# Designing a minibinder against a DUF427 domain-containing protein

The target was a DUF427 domain-containing protein: MRSHMQNTVKTVKIPGPDHPITVTKSPSHIVVVVAGKVIADTRNALVLREASYPEVLYIPREDADMAQLERTSHATYCPYKGECSYYSIPAGGDRSLNAVWTYENPYDAVSAIKGHLAFYPDRVDAIRIQPG

The starting minibinder was: QREEILKILREEIPEEYDPPLTLLRIFVAEGREEALKKAIENAIKVYGEDDEEARELFKKILEEVERILRQ

Predicted starting complex, target first:
């Protein structure tokens, strides 16, 4: 519903019992595929667990093929994590528009995800999770 | 039933909310109805504390999802 910008200071919230956030290392081997291309391949992913939301894998950008990604002008905001930036995956066409998100300057509570990328599962061809 | 809930999530959650809310489609695909409802209730708390429009938006979404789940 909110279709206009407010000229106000953005709310910052700190995780706690009402909204816990944890970041832990994944033991898994993670491979992300689009149009037959390996977009990311890592054994160093993080798992972010936030409140009641689905778990999210955060993949180090050094384990991603950044040449396959195109940063867009799309941006969102999380009061717990900060400003969120997005990439599309051109090889995936329209399906893969803004398929990748990242917090370039995350707030302290989630500082561990700095330099990591997350992928929408329904905007890539596969996110393969294998024993590490 | 799944398609109706997916339509609500896709069409009624504005893009300005962070990616975890748009990932609720995972709970729908896995049939995790209680987890889905709890996550929407959390969004009411997080986004609706200081924003009446957000509070009413997520309350409406929760009511629609609950109605479909009772079918």

All structures and outcomes described here are computed predictions, untested by experiment.

## F27K and V46L

The candidate carrying F27K and V46L underperformed the starting design by a wide margin in silico. Binder Phe27, on helix 2, had rested against target Ser52, Tyr53 and Pro54. Val46, on helix 3, had met target Tyr80 and made a backbone hydrogen bond to Lys13. The candidate could not be placed reliably, though a lysine may have been ill suited to that largely nonpolar patch.

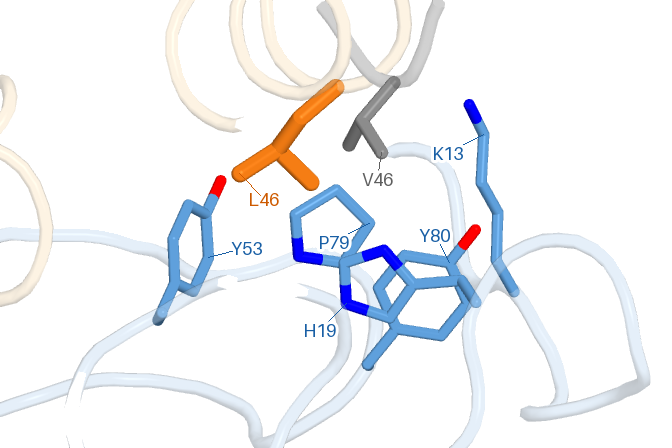
V46L near target Lys13, Pro79 and Tyr80, with the old side chain gray, the new one orange and target residues blue. The close-ups each come from a single predicted structure, whose polar contacts are dashed; the text counts only contacts that most of the models share.

## P19F and E53V

P19F with E53V was predicted to be severely damaging. Binder Pro19, on helix 2, had nestled among target Cys84, Tyr86, Trp101 and Tyr120, whereas binder Glu53, on helix 4, had no lasting target contact. No dependable complex emerged. Crowding by the phenyl ring was plausible, but an effect of Val53 on the fold could not be excluded.

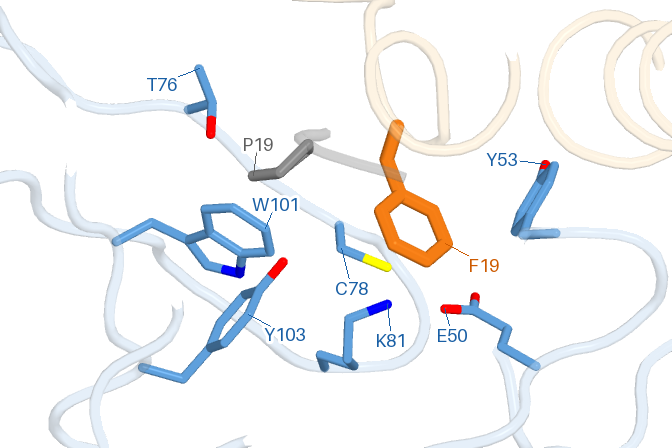
P19F overlaid on the earlier design's pose, near target Tyr53, Cys78 and Trp101.

## E15D and F27H

With E15D and F27H, the candidate outperformed the starting design in silico and became the running best. Binder His27 still lay against target Pro54 and traded phenylalanine's other packing for a hydrogen bond to the Ser52 backbone. A flat ring with polar nitrogens can serve both purposes. In the binder's loop, Glu15 had leaned on target His74, while the shorter Asp15 only grazed His74 and Thr76. Either change could have contributed.

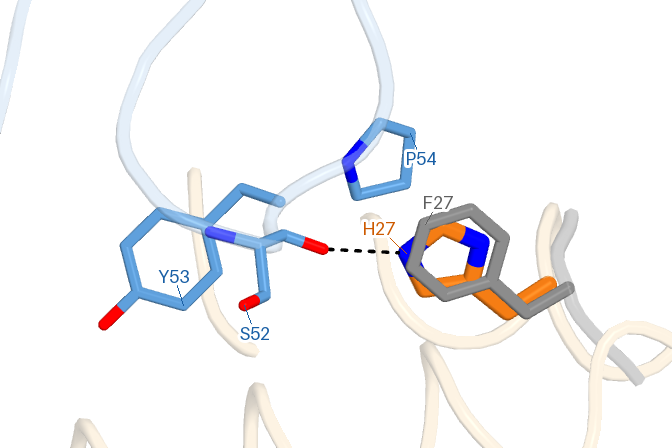
F27H beside target Ser52, Tyr53 and Pro54.

## I8V and R25K

I8V plus R25K underperformed the running best in silico. Binder position 8, on helix 1, made no persistent target contact with either side chain. On helix 2, Lys25 kept arginine's salt bridge to target Asp122 and shed its close approach to the like-charged target Arg123. These contacts did not explain the decline.

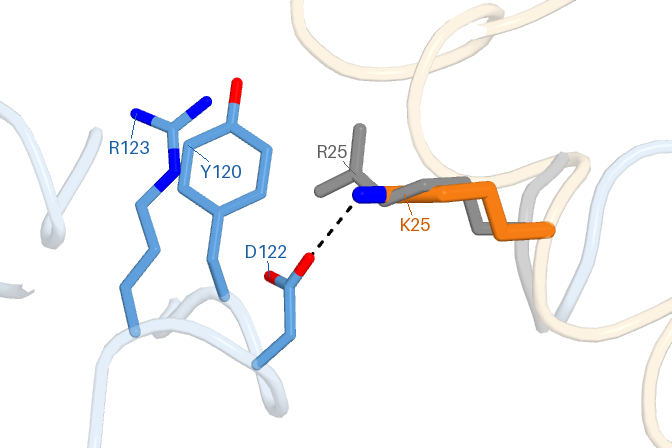
R25K near target Tyr120, Asp122 and Arg123.

## N42D and V46I

The helix 3 changes N42D and V46I were predicted to be damaging. Binder Asn42 had hydrogen-bonded to target His19 and Tyr53, and aspartate bonded to Ser52 instead. Binder Ile46 retained valine's contacts and also reached target His19, Tyr53 and Pro79. Broader packing thus brought no net benefit, and the cost could not be assigned to either change.

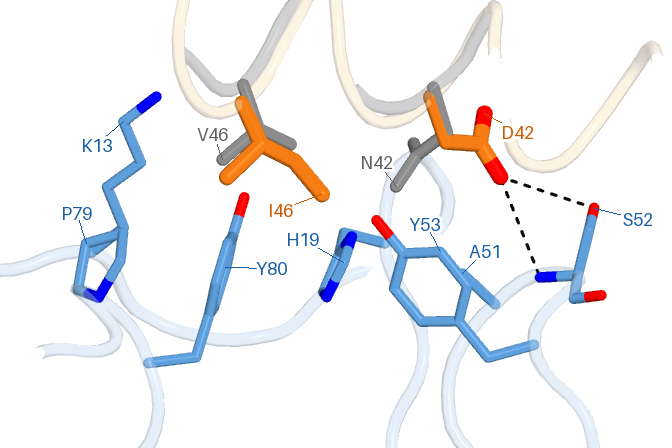
N42D and V46I among target His19, Ser52, Tyr53 and Tyr80.

## P19F and A39L

Pairing P19F with A39L gave a candidate that underperformed badly in silico. Binder Pro19 had sat against target Cys84, Trp101 and Tyr120, and Ala39, on helix 3, against target Ser52 and Tyr53. Both changes added bulk where small residues met the target. That suggested crowding, although there was no trustworthy pose to inspect.

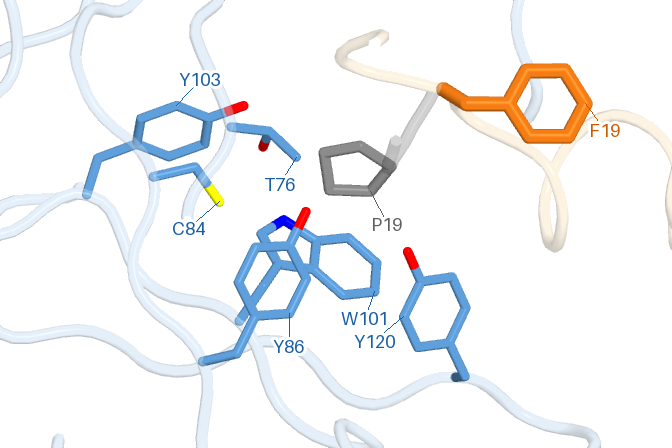
P19F superimposed on the earlier design's pose, beside target Cys84, Trp101 and Tyr120.

## L21S and H27L

L21S and H27L were together predicted to be damaging. Serine at binder position 21, on helix 2, gave up leucine's contact with target Tyr53. Binder Leu27 still met target Pro54, but its hydrocarbon side chain could not hydrogen-bond to Ser52. These losses may have outweighed gains elsewhere, including a salt bridge from binder Asp18 to target Arg123.

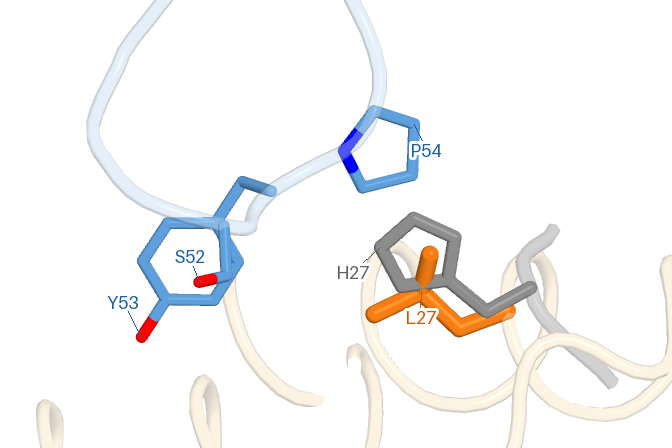
H27L next to target Ser52, Tyr53 and Pro54.

## E16Q and D18L

The E16Q and D18L candidate underperformed sharply in silico. Binder Glu16, in the loop, had brushed target Thr76 and Tyr77, and glutamine made no regular contact. On helix 2, Asp18 had only skimmed target Thr76, to which leucine formed a backbone hydrogen bond. Such modest differences hardly explained the result, though removing two negative charges may have mattered.

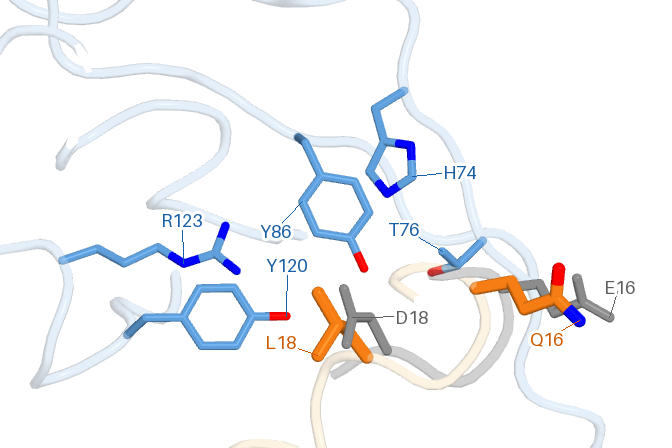
E16Q and D18L near target His74, Thr76 and Arg123.

## E16P and P19F

E16P combined with P19F was predicted to be highly damaging. Binder Pro16 gained a backbone hydrogen bond to target His74. Binder Phe19, however, left the target's Cys84, Trp101 and Tyr120 for Tyr53, with which binder Pro20 and Leu21 lost contact. The ring apparently did not fit where proline had sat, in keeping with both earlier Phe19 candidates.

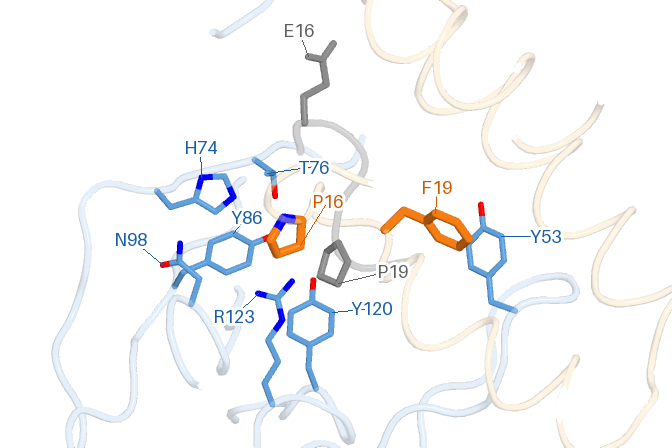
E16P and P19F with target Tyr53, His74 and Tyr120.

## P19I and A35L

The candidate with P19I and A35L greatly outperformed the running best in silico, and both changes were carried forward. Binder Ile19 kept only target Trp101 among proline's partners. Its neighbours rearranged: binder Asp18 engaged target Tyr120 and formed a salt bridge with Arg123, and binder Thr22 reached target Trp101. Meanwhile binder Pro20 and Leu21 left target Tyr53, and binder Leu23 left target Tyr120.

A branched aliphatic residue against the indole may have reseated helix 2. Leu35, on helix 3, only grazed target Ser52, as alanine had, but might have helped through the binder's own packing.

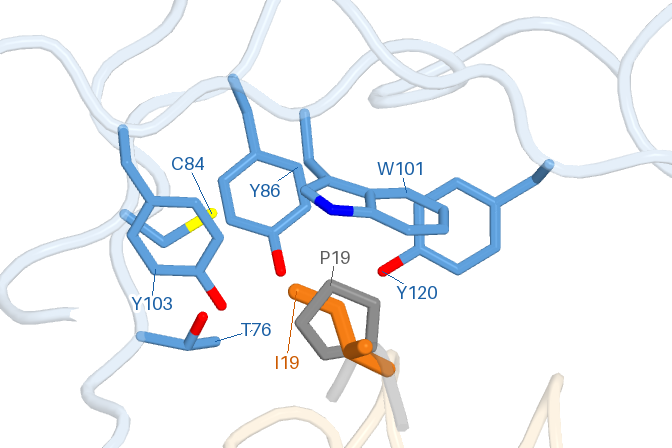
P19I among target Cys84, Tyr86, Trp101 and Tyr120.

## I26V and H27N

I26V with H27N was predicted to be strongly damaging. Shortening binder Ile26, on helix 2, removed its packing against target Pro54 and left a glancing contact with Pro121. Binder Asn27 touched target Pro54 but lacked histidine's bond to Ser52. The recently gained packing by binder Asp18 and Thr22 also vanished, suggesting that the smaller pair supported the helix less well.

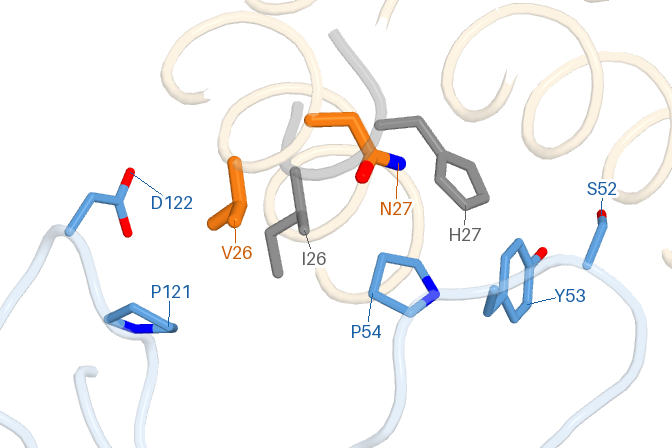
I26V and H27N near target Ser52, Pro54 and Pro121.

## D18Y and A39M

In silico, D18Y with A39M underperformed heavily. Binder Tyr18 spread across target Tyr86, Tyr120 and Arg123, but offered Arg123 a hydrogen bond in place of a salt bridge. Binder Met39 still lay against target Tyr53, without alanine's backbone hydrogen bond to it. The larger side chains may have cost more in polar pairing than they returned in packing.

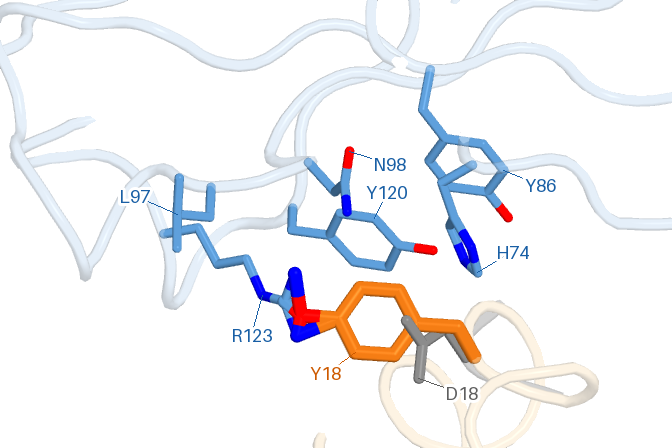
D18Y beside target Tyr86, Tyr120 and Arg123.

## A39I and V46T

A39I and V46T were predicted to be very damaging. Binder Ile39 stayed on target Tyr53 but lost the backbone hydrogen bonds to Ser52 and Tyr53, perhaps because its branched side chain held helix 3 away. Binder Thr46 preserved valine's packing on target Pro79 and Tyr80, although it brought a hydroxyl to a mostly nonpolar contact.

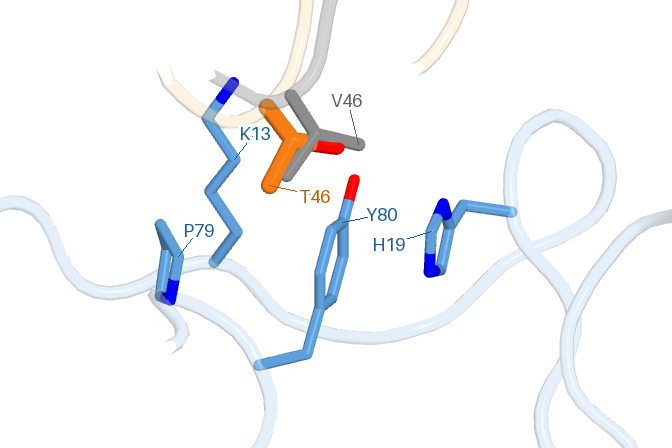
V46T near target Lys13, His19, Pro79 and Tyr80.

## A39W and V46E

The candidate bearing A39W and V46E underperformed drastically in silico. Its position on the target was uncertain, so only the old contacts offered clues. Tryptophan was probably too large where binder Ala39 had approached target Ser52 and Tyr53, and glutamate put a charge where binder Val46 had covered target Pro79 and Tyr80.

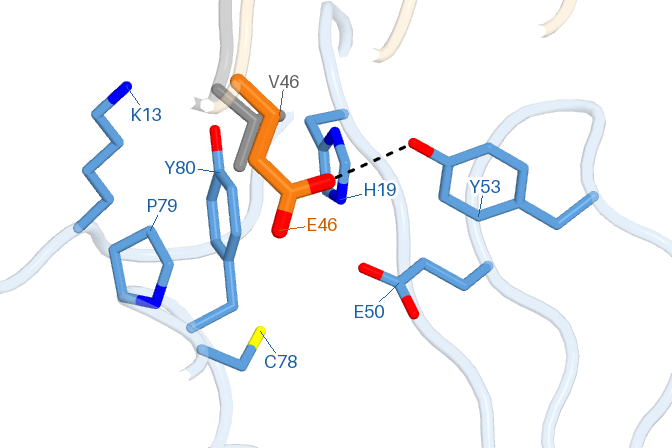
V46E with target Lys13, Glu50, Pro79 and Tyr80.

## D15E and T22P

D15E alongside T22P was predicted to be severely damaging. Binder Glu15 remained against target His74 and added a backbone hydrogen bond to it. Binder Pro22 kept threonine's contact with target Tyr120 but lost Trp101. Proline lacks the amide hydrogen used in helical bonding, so it may also have distorted helix 2.

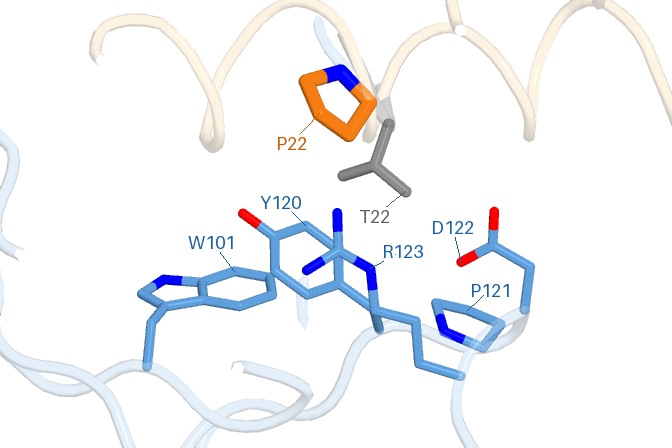
T22P beside target Trp101 and Tyr120.

## I19P and H27Y

With I19P and H27Y, the candidate underperformed by a large margin in silico. Binder Pro19 recovered target Cys84 and Tyr120, while binder Asp18 lost target Tyr120 and Arg123, and binder Thr22 lost target Trp101. This reversal supported a link between Ile19 and the earlier rearrangement. Binder Tyr27 made broader contacts than histidine, bonding to the backbones of target Ser52 and Tyr53, but its own effect could not be separated.

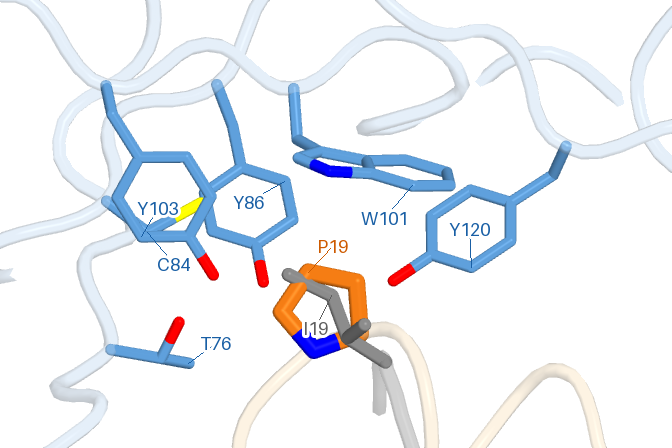
I19P among target Cys84, Trp101 and Tyr120.

## R25K and N42D

R25K with N42D was predicted to be advantageous, and this candidate became the running best. Binder Lys25 preserved the salt bridge to target Asp122. Binder Asp42 stayed against target Tyr53 and exchanged hydrogen bonds to His19 and Tyr53 for bonds to the Ser52 backbone and side chain, both suitable donors for a carboxylate.

Each change had appeared in an underperforming candidate. Their former partners, I8V and V46I, may have been responsible, or the arrival of Ile19 and Leu35 may have altered what suited these positions.

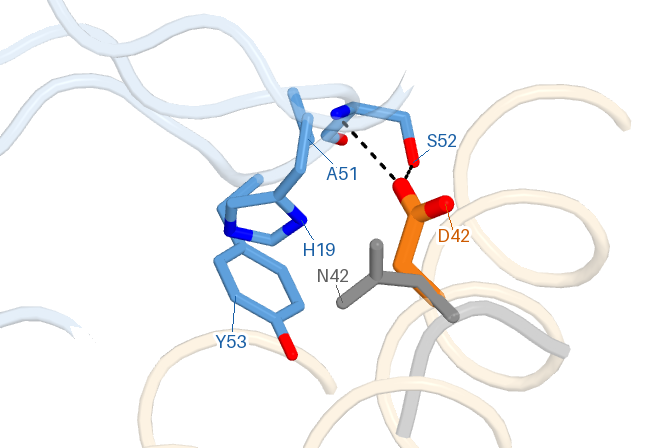
N42D near target His19, Ala51, Ser52 and Tyr53.

## I26M and H27I

I26M plus H27I underperformed the running best in silico. Binder Met26 kept target Pro54 and extended to Pro121. Binder Ile27 also met target Pro54 but could not bond to the Ser52 backbone, and binder Lys38 lost its own hydrogen bond to that serine. The extra nonpolar contact apparently did not compensate.

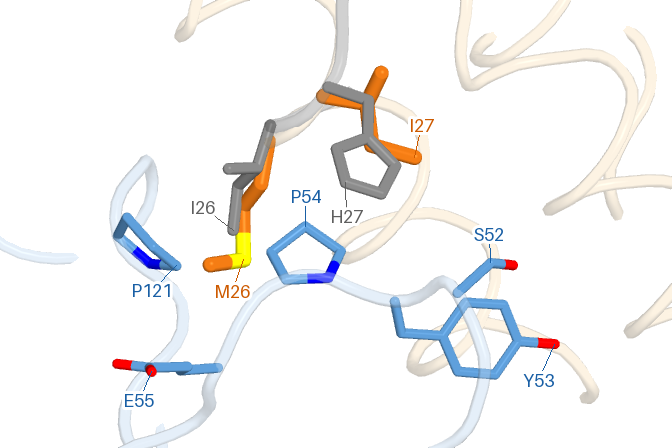
I26M and H27I beside target Ser52, Pro54 and Pro121.

## The resulting design

The best design overall carried E15D, P19I, R25K, F27H, A35L and N42D. It far outperformed the starting design in silico, and its interface was predicted with confidence.

Its sequence was: QREEILKILREEIPDEYDIPLTLLKIHVAEGREELLKKAIEDAIKVYGEDDEEARELFKKILEEVERILRQ

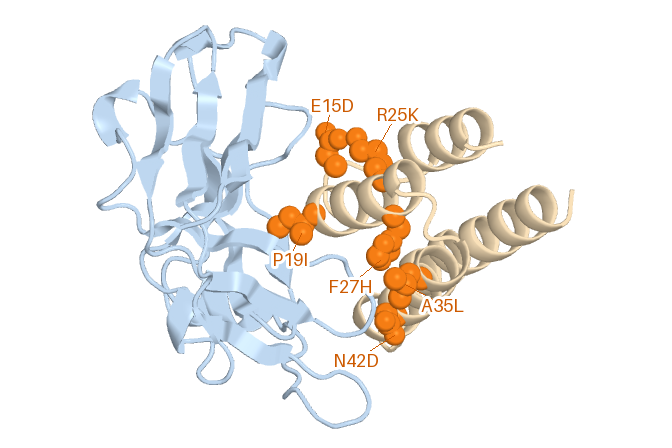
The whole final complex, with the target pale blue, the binder pale orange and side chains that differ from the start as orange spheres.

## What this target wants from a binder

The predictions favored an interface carried by helices 2 and 3, although changes always came in pairs, so individual preferences remain inferences. On helix 2, they favored an acid at position 18 for target Arg123, a branched aliphatic residue at 19 for Trp101, threonine at 22 against Trp101 and Tyr120, and a positive charge at 25 for Asp122. Target Pro54 was covered by aliphatic residues at binder positions 23 and 26 and by histidine at 27, which also bonded to the target's Ser52 backbone.

On helix 3, they favored alanine at 39, close against target Ser52 and Tyr53, aspartate at 42 to bond with Ser52 in the final setting, and valine at 46 on target Pro79 and Tyr80. Binder Glu49, never varied, paired with target Lys13.

Candidates fared poorly in silico with phenylalanine at binder position 19, proline at 22, larger residues at 39, polar residues at 46 or no acid at 18. The same held for every replacement of binder His27 that was tried. Added bulk often widened the modelled contacts without improving the design.